Biochemist: The target is a prophage protein, with this sequence: MKRGIFVDIPNEYSNVLWKVLKSIDIAVFDWRVRNEESYLIARGELDEALFPEEPSVVEGLALKKLVKDNVYYLIFADLKAYPKGEIAIDIETYEEFKESKCEVVVLAVDAQYIQIYAKDQKAIELMYENARNQGFYVEYVTDENDGRTRLSVW

The starting minibinder is: SITREELRELVEELFGRIEEISPREVVNALFGHLGGENLNIIRDLIVTWRNPDLTKEQKMERAREIVDEYEEQ

Computed backbone of the complex, before any changes:
């Protein structure tokens, strides 16, 4: 069973979260954002944090504009998508993910890769093909190969 | 561009004061001295700084290893 995808990302300033996520409609969700290390880049220089330092819920259209329309350096990010109107109770394991209302988990780690979990199998295929078509190294994450024990960057 | 010795001094100052310096201050210092052309070394140091599984001594040891592998331009 496919759980999601694993994508290598280049170590550079870019809008890489958008490049990886643009094949699915992230605006339809509310996004729980917590504890990350990523920074906006303005005029080639480090600027303010990309996401709030405190755990918060960001409206999907606002998240889309943020990650699409800016240049940033993505080191760590922890984003979890919930249907609009749901209480965004945090989750920490794949088993908790499956039992929750959370639909998508996006983990950016070490400025080296993005690992995404999704319940919608069609969304997994769209993201895989999008990443491959853009030239990213991408693999499926499956029940058999998933070595991650926590759905968090820490 | 920063020399290996200058980087070693910076890293030892930052990691020696890890309990006194915020993550944002570390990031600002690294980018300020190394600039964006050194993203690999900056990333490796930030990842080490933030690693919750390492003690202060282990972080310092790892940071010194990163410096030792730094290739001056």
């Amino acid at each position: 069973m496919k759980r999601g995808i694993f994508v290598d990302i280049p170590n550079e300033y870019s809008n890489v979260l958008w490049k990886v996520l643009k094949s699915i409609d992230i605006a339809v969700f509310d996004w729980r954002v917590r504890n990350e290390e990523s920074y906006l880049i303005a005029r080639g220089e480090l600027d303010e944090a990309l996401f709030p330092e405190e755990p918060s819920v960001v409206e999907g259209l606002a998240l889309k504009k943020l990650v699409k329309d800016n240049v940033y350096y993505l080191i760590f990010a922890d984003l979890k998508a919930y249907p609009k109107g749901e209480i965004a109770i945090d989750i920490e394991t794949y088993e908790e993910f499956k039992e929750s209302k959370c639909e998508v988990v996006v983990l950016a780690v070490d400025a080296q890769y993005i690992q995404i979990y999704a319940k919608d199998q069609k969304a997994i295929e769209l993201m895989y093909e999008n990443a491959r078509n853009q030239g990213f190294y991408v693999e499926y994450v499956t029940d058999e190969n998933d070595g991650r024990t926590r759905l968090s960057v820490w | 561009s920063i020399t290996r010795e200058e980087l070693r001094e910076l890293v030892e100052e930052l990691f020696g004061r890890i309990e006194e310096i915020s993550p944002r201050e570390v990031v600002n210092a690294l980018f300020g001295h190394l600039g964006g052309e050194n993203l690999n070394i900056i990333r490796d140091l930030i990842v080490t700084w933030r690693n919750p599984d390492l003690t202060k001594e282990q972080k310092m040891e790892r940071a010194r290893e990163i410096v030792d592998e730094y290739e001056e331009q």

Structural biologist: Every structure and binding outcome here is computed rather than measured.

Biochemist: What do p.Phe31Ala and p.Asn40Gln do to the binder?

Structural biologist: The predicted effect is strongly negative. Phe31, in helix 2, lies against target Tyr13, Leu46 and Tyr73, whereas alanine reaches only Leu46. In helix 3, glutamine loses Asn40's hydrogen bond to target Asn11, and binder Ile46 leaves target Ile75. Lost hydrophobic burial and lost hydrogen bonding could both contribute.

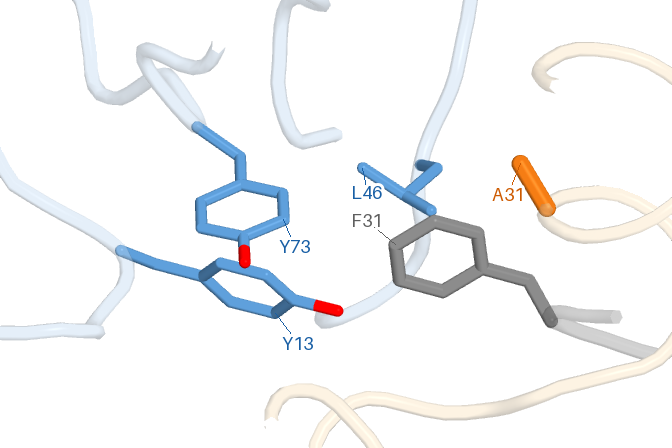
The p.Phe31Ala edit beside target Tyr13, Leu46 and Tyr73, with the old side chain gray, the new one orange and target residues blue. Here and below, any dashes link polar atoms that lie close in one sampled model; the text goes by what most predictions agree on, which may be fewer bonds.

Biochemist: And p.Phe31Lys with p.Asn51Glu?

Structural biologist: They are expected to hurt. Lysine also keeps only target Leu46, and its charge probably suits this aromatic patch poorly. Glutamate gives up loop residue Asn51's faint contact with target Trp154. Binder Arg24 gains a salt bridge to target Glu36, but the starting design remains the current lead.

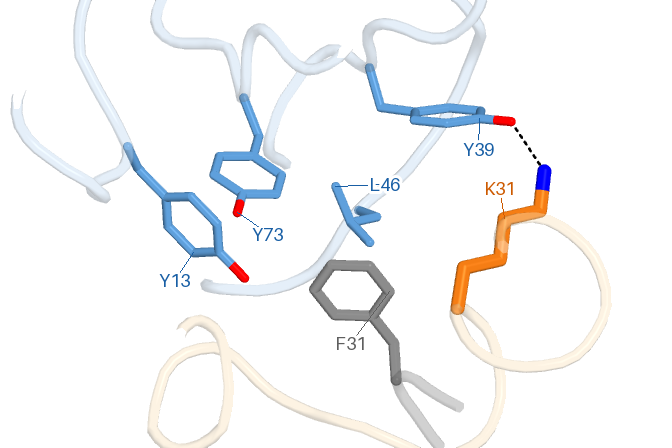
The p.Phe31Lys edit with target Tyr13, Tyr39, Leu46 and Tyr73.

Biochemist: What about p.Arg24Trp and p.Arg50Lys?

Structural biologist: This variant is predicted to be advantageous and becomes the current lead. In helix 2, tryptophan keeps arginine's contact with target Tyr39 and adds Leu46. In helix 3, lysine retains the salt bridge to target Glu37 and the Trp154 contact, while reaching Phe76 and hydrogen bonding to Glu36's backbone. Binder Asn51 also settles against target Trp154. Either edit could be responsible.

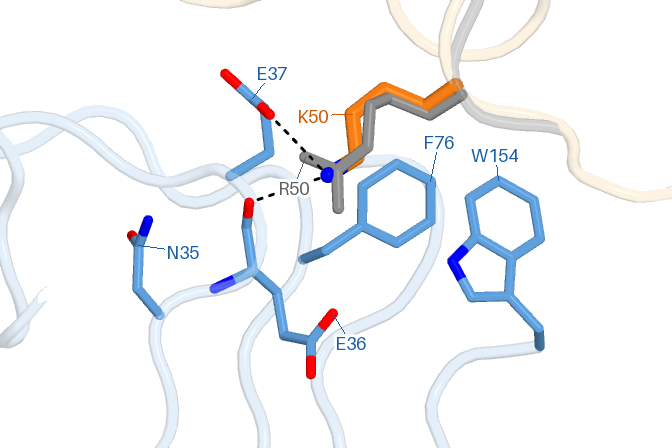
The p.Arg50Lys edit with target Glu36, Glu37, Phe76 and Trp154.

Biochemist: On that background, how do p.Phe31Ala and p.Lys50Glu fare?

Structural biologist: They are expected to hurt badly. Ala31 exchanges phenylalanine's partners for target Ile41, and binder Trp24 and Val27 leave target Tyr39. Glu50 hydrogen bonds to that tyrosine but loses target Glu36, Glu37 and Phe76, plausibly through charge repulsion.

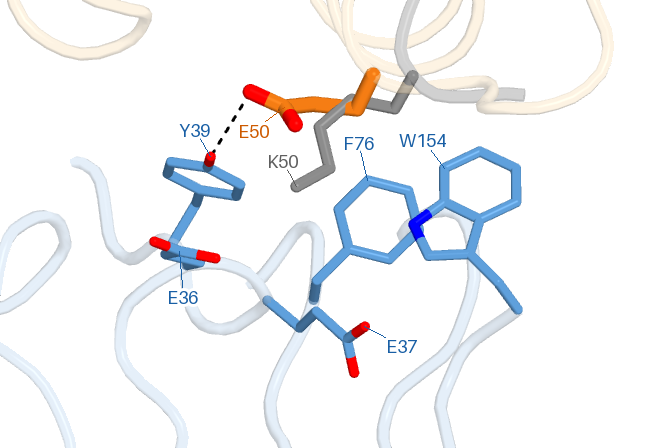
The p.Lys50Glu edit with target Glu36, Glu37, Tyr39, Phe76 and Trp154.

Biochemist: Within helix 3, what about p.Leu39Tyr and p.Arg43Val?

Structural biologist: The pair is predicted to be severely damaging, with no reliable placement of the binder. In the current lead, Leu39 nestles among target Asn11, Glu12, Tyr13 and Tyr73, its backbone hydrogen bonding to Asn11. Arg43 spans target Asn11, Asp110, Ala111 and Gln112. Tyrosine may be too bulky, or valine too short.

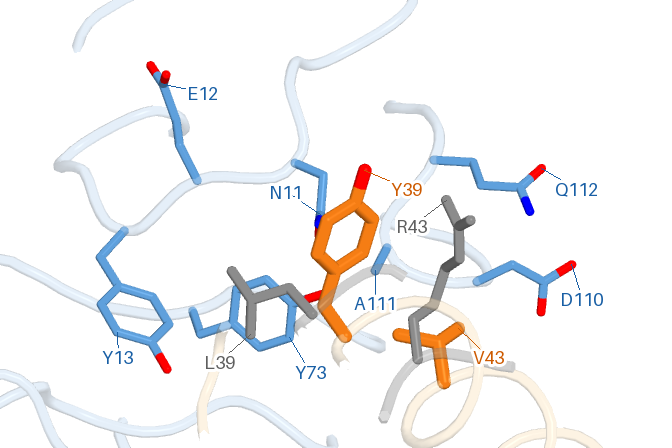
The p.Arg43Val and p.Leu39Tyr edits with target Asn11, Tyr13, Tyr73 and Asp110.

Biochemist: And p.Pro23Leu with p.Asn28Phe, in helix 2?

Structural biologist: The predicted effect is negative. Leucine makes fuller contact with target Glu37 than proline does, while phenylalanine, like asparagine, only grazes target Leu46. The contacts don't explain the decline.

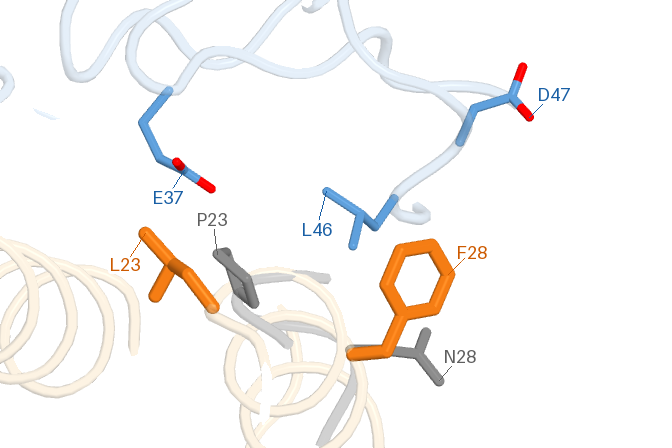
The p.Pro23Leu and p.Asn28Phe edits with target Glu37, Leu46 and Asp47.

Biochemist: What happens in the loop with p.Asn51Val and p.Pro52Phe?

Structural biologist: A large negative effect is predicted. Both original residues rest against target Trp154. Phenylalanine maintains contact, but valine hardly does. Replacing proline may also loosen the loop.

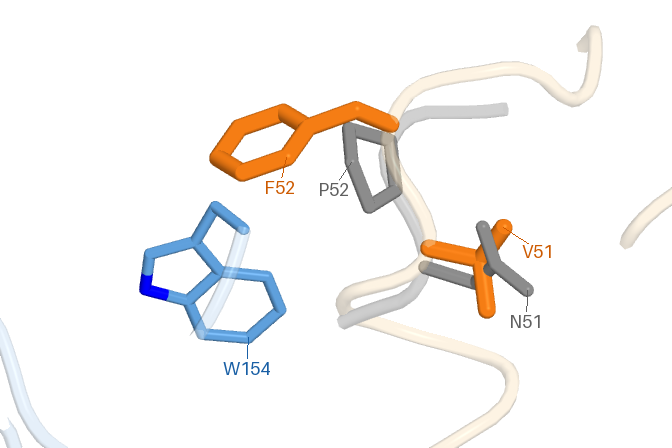
The p.Pro52Phe and p.Asn51Val edits beside target Trp154.

Biochemist: How about p.Lys50Arg with p.Asn51Asp?

Structural biologist: That is expected to hurt. Arginine keeps the target Glu37 salt bridge and Trp154 contact, but loses Phe76 and the Glu36 backbone bond. Aspartate has no lasting target contact. Positive charge alone apparently doesn't reproduce lysine's fit, though the loop edit may share the blame.

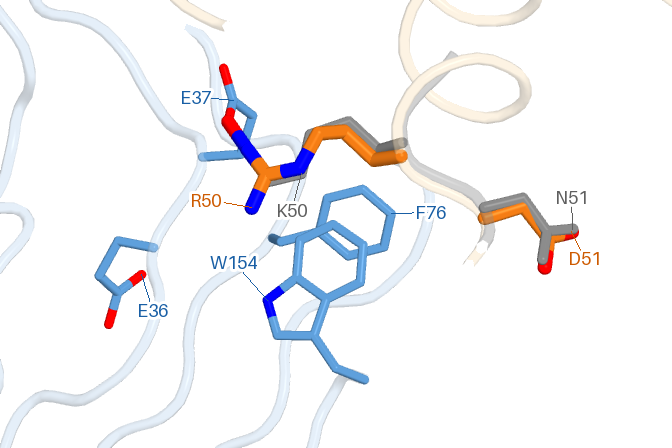
The p.Lys50Arg and p.Asn51Asp edits with target Glu36, Glu37, Phe76 and Trp154.

Biochemist: And p.Leu39Ile with p.Pro52Leu?

Structural biologist: They are predicted to be very damaging, leaving the binding arrangement uncertain. Isoleucine branches nearer the backbone and may fit leucine's site by target Tyr13 and Tyr73 poorly. Leu52 also lacks the rigid ring that meets target Trp154.

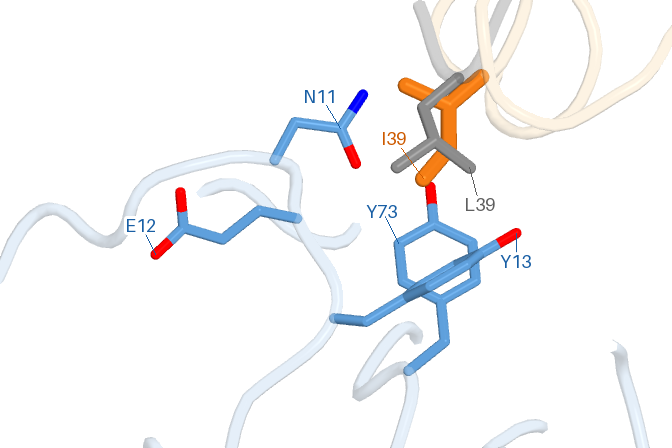
The p.Leu39Ile edit with target Asn11, Glu12, Tyr13 and Tyr73.

Biochemist: What do p.Asn40Asp and p.Arg43Gln give?

Structural biologist: A strongly negative predicted effect. Aspartate preserves the hydrogen bond to target Asn11. Glutamine hydrogen bonds to target Asn11 and the backbones of Asp110 and Ala111, but loses arginine's packing against Asp110 and Gln112. Removing positive charge and adding negative charge near an acidic region may outweigh the new bonds.

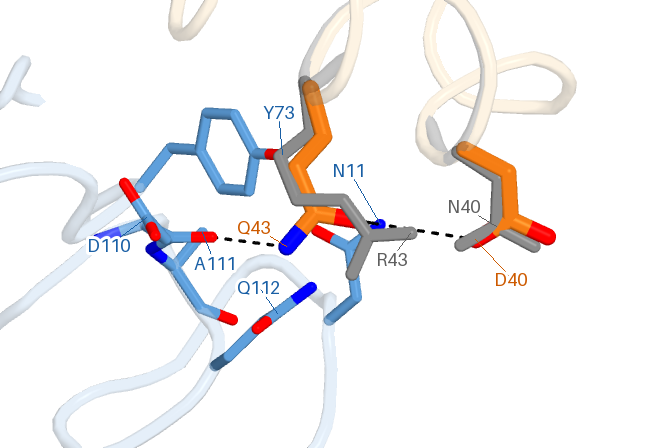
The p.Arg43Gln and p.Asn40Asp edits with target Asn11, Asp110, Ala111 and Gln112.

Biochemist: What about p.Ile46Lys and p.Lys50Arg?

Structural biologist: These are expected to hurt severely, and no dependable complex emerges. Binder Ile46, in helix 3, normally meets target Ile75, where burying a charge would probably be costly. Arginine may again miss some of lysine's contacts.

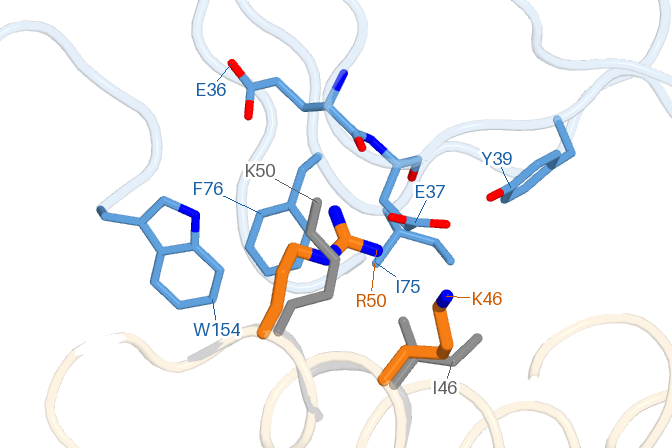
The p.Lys50Arg and p.Ile46Lys edits, overlaid on the current lead's pose, with target Glu36, Glu37, Ile75 and Phe76.

Biochemist: And p.Trp24Arg with p.Trp49Phe?

Structural biologist: They are expected to help, and this variant becomes the current lead. The restored Arg24 gives up target Leu46 but keeps Tyr39, now with a hydrogen bond, and forms a salt bridge to Glu53. Position 49, in helix 3, makes no persistent target contact with either ring. The polar bonds may explain the gain, but the starting arginine lacks them, so Phe49 or Lys50 could matter indirectly.

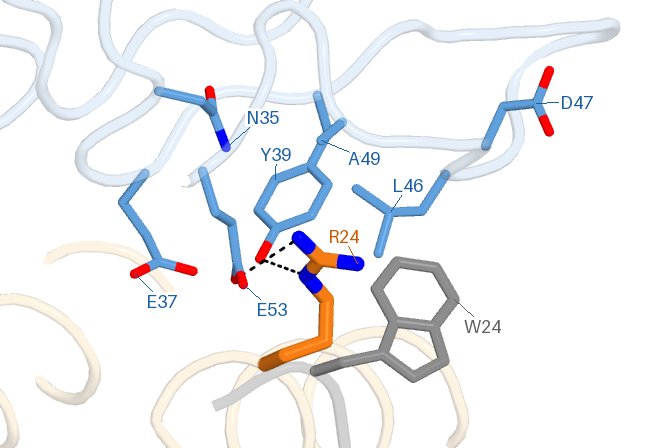
The p.Trp24Arg edit with target Tyr39, Leu46 and Glu53.

Biochemist: From there, what do p.Val27Leu and p.Lys50Tyr do?

Structural biologist: The predicted effect is sharply negative. Val27, in helix 2, touches target Glu37, Tyr39 and Leu46; leucine shifts to Tyr39 and Ile75. Tyr50 retains target Phe76 and Trp154 but loses lysine's bonds to Glu36 and Glu37. Binder Arg43, Val47 and Asn51 also shed contacts, suggesting that the larger side chains disturb the fit.

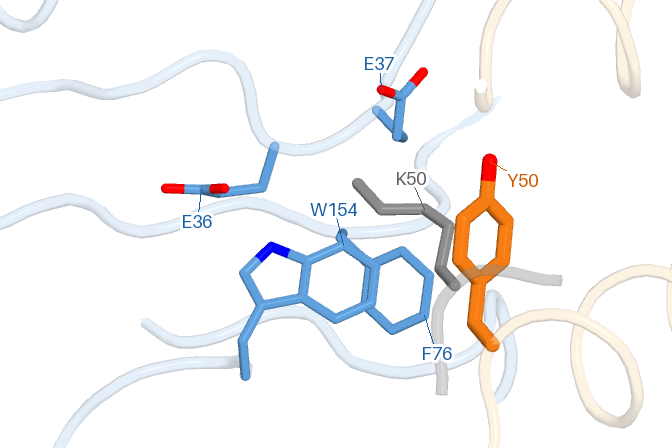
The p.Lys50Tyr edit with target Glu36, Glu37, Phe76 and Trp154.

Biochemist: How do p.Val47Ala and p.Lys50Met fare?

Structural biologist: They are predicted to be highly damaging. In helix 3, alanine keeps valine's contact with target Asp110 but loses Phe76. Methionine reaches target Phe76 and Trp154, yet lacks the ammonium group that engages Glu36 and Glu37. The binder loop also leaves target Trp154.

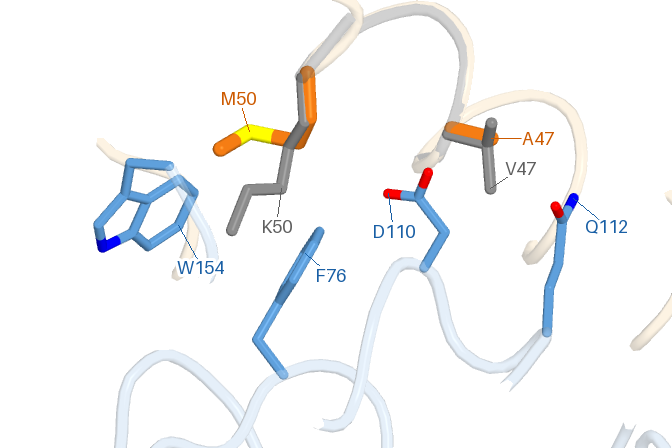
The p.Lys50Met and p.Val47Ala edits, with the old binder overlaid on the new pose, beside target Phe76, Asp110 and Trp154.

Biochemist: And p.Arg24Ile with p.Pro52Ala?

Structural biologist: Expect them to hurt considerably. Isoleucine still touches target Tyr39 but cannot form arginine's hydrogen bond or its salt bridge to Glu53. Ala52 only brushes target Trp154, and binder Asn51 loses it, so both regions appear weakened.

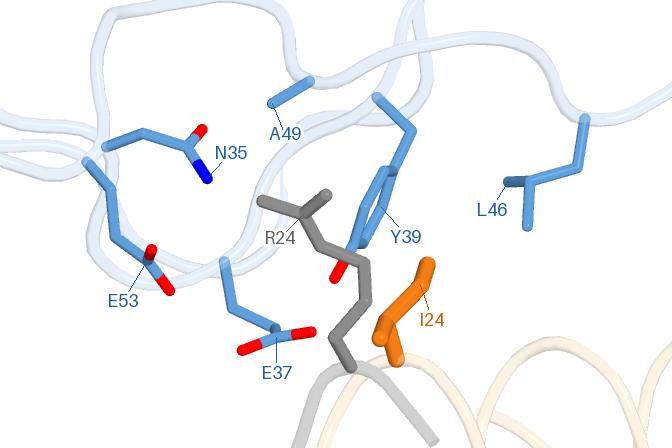
The p.Arg24Ile edit with target Tyr39, Leu46 and Glu53.

Biochemist: What about p.Phe31Ile and p.Pro52Thr?

Structural biologist: The predicted effect is heavily negative. Isoleucine keeps target Leu46 and Tyr73 and adds Tyr39 and Ile75, but loses Tyr13. Binder Thr52 and Asn51 come away from target Trp154, and binder Arg24 loses its polar bonds. Hydrophobicity alone may not replace phenylalanine's shape, although the loop edit could be responsible.

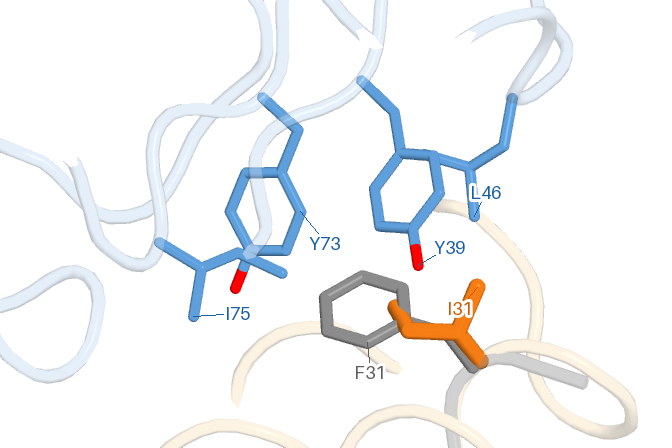
The p.Phe31Ile edit, with the old binder overlaid on the new pose, beside target Tyr39, Leu46, Tyr73 and Ile75.

Biochemist: And p.Arg24Met with p.Lys50Met?

Structural biologist: That is predicted to be deeply damaging, and the binder cannot be placed with confidence. Methionine offers length without charge, so the salt bridges to target Glu53 and Glu37 become impossible, a likely cause.

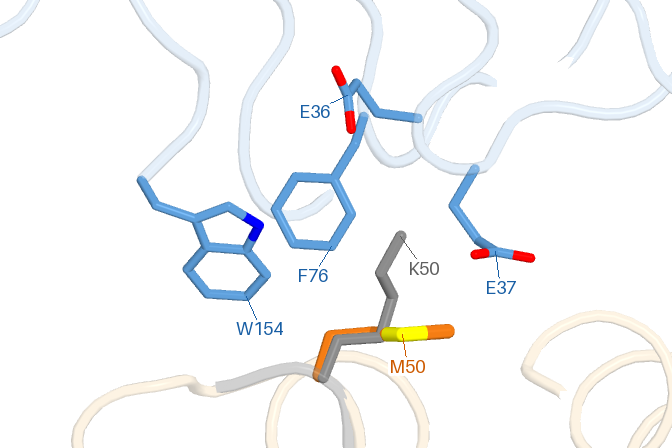
The p.Lys50Met edit, overlaid on the current lead's pose, with target Glu36, Glu37, Phe76 and Trp154.

Biochemist: What comes of p.Val27Lys and p.Asn51Phe?

Structural biologist: They are expected to hurt greatly, with no trustworthy docking arrangement. Lysine may be too long and polar for valine's place against target Tyr39 and Leu46, while phenylalanine might crowd target Trp154.

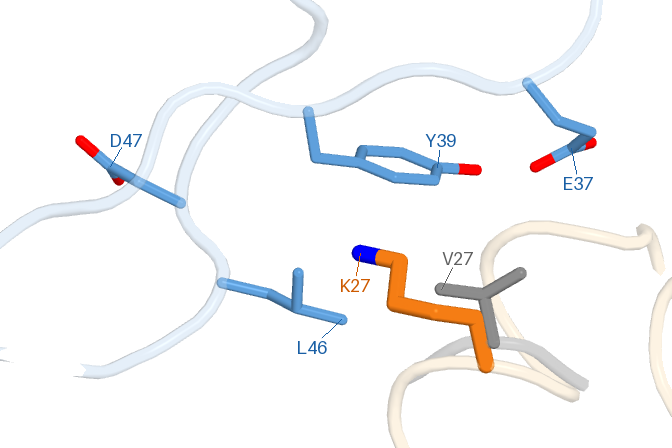
The p.Val27Lys edit with target Glu37, Tyr39, Leu46 and Asp47.

Biochemist: And p.Arg43His with p.Pro52Tyr?

Structural biologist: The predicted effect is strongly negative, and the interface is unresolved. Histidine is shorter than arginine and mostly neutral, so it may not span target Asn11 and Asp110. Tyrosine also removes proline's constraint beside target Trp154.

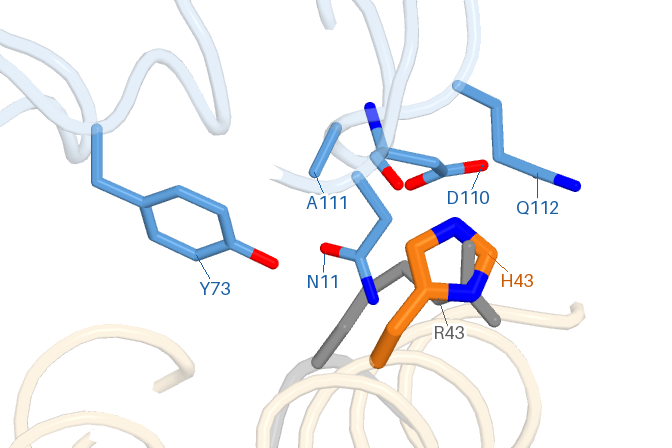
The p.Arg43His edit with target Asn11, Asp110, Ala111 and Gln112.

Biochemist: Which design comes out best overall?

Structural biologist: The one carrying p.Trp49Phe and p.Arg50Lys, with Arg24 restored. Its predicted binding is far better than the start's, and its interface is confidently modelled. Its sequence is: SITREELRELVEELFGRIEEISPREVVNALFGHLGGENLNIIRDLIVTFKNPDLTKEQKMERAREIVDEYEEQ

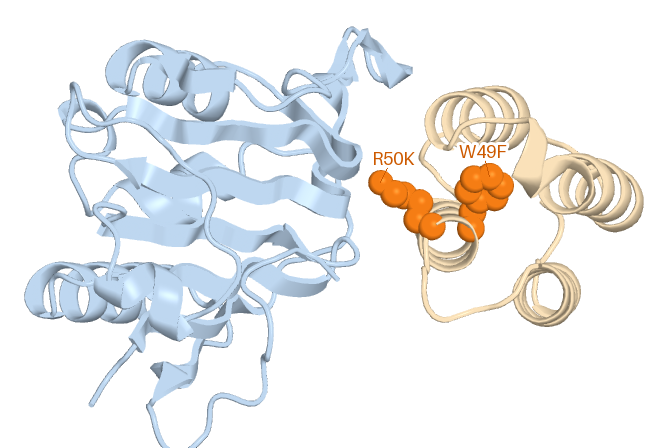
The final complex, with the target pale blue, the binder pale orange and side chains differing from the start as orange spheres.

Biochemist: So what does this target want from a binder?

Structural biologist: The predictions favor hydrophobic side chains of particular shapes: binder Val27 against target Tyr39 and Leu46, Phe31 and Leu39 against target Tyr13 and Tyr73, Ile46 against target Ile75, and Val47 against target Phe76.

Around these, they favor long, positive side chains: binder Arg24 toward target Glu53, Arg43 near target Asp110, and Lys50 engaging target Glu37 and the Glu36 backbone. Small polar Asn40 suits target Asn11, while the binder's Asn51 and rigid Pro52 suit target Trp154.

They argue against putting charges in the hydrophobic sites, resizing those side chains, removing the positive charges or replacing Pro52. Because every variant pairs edits, these individual preferences remain inferences.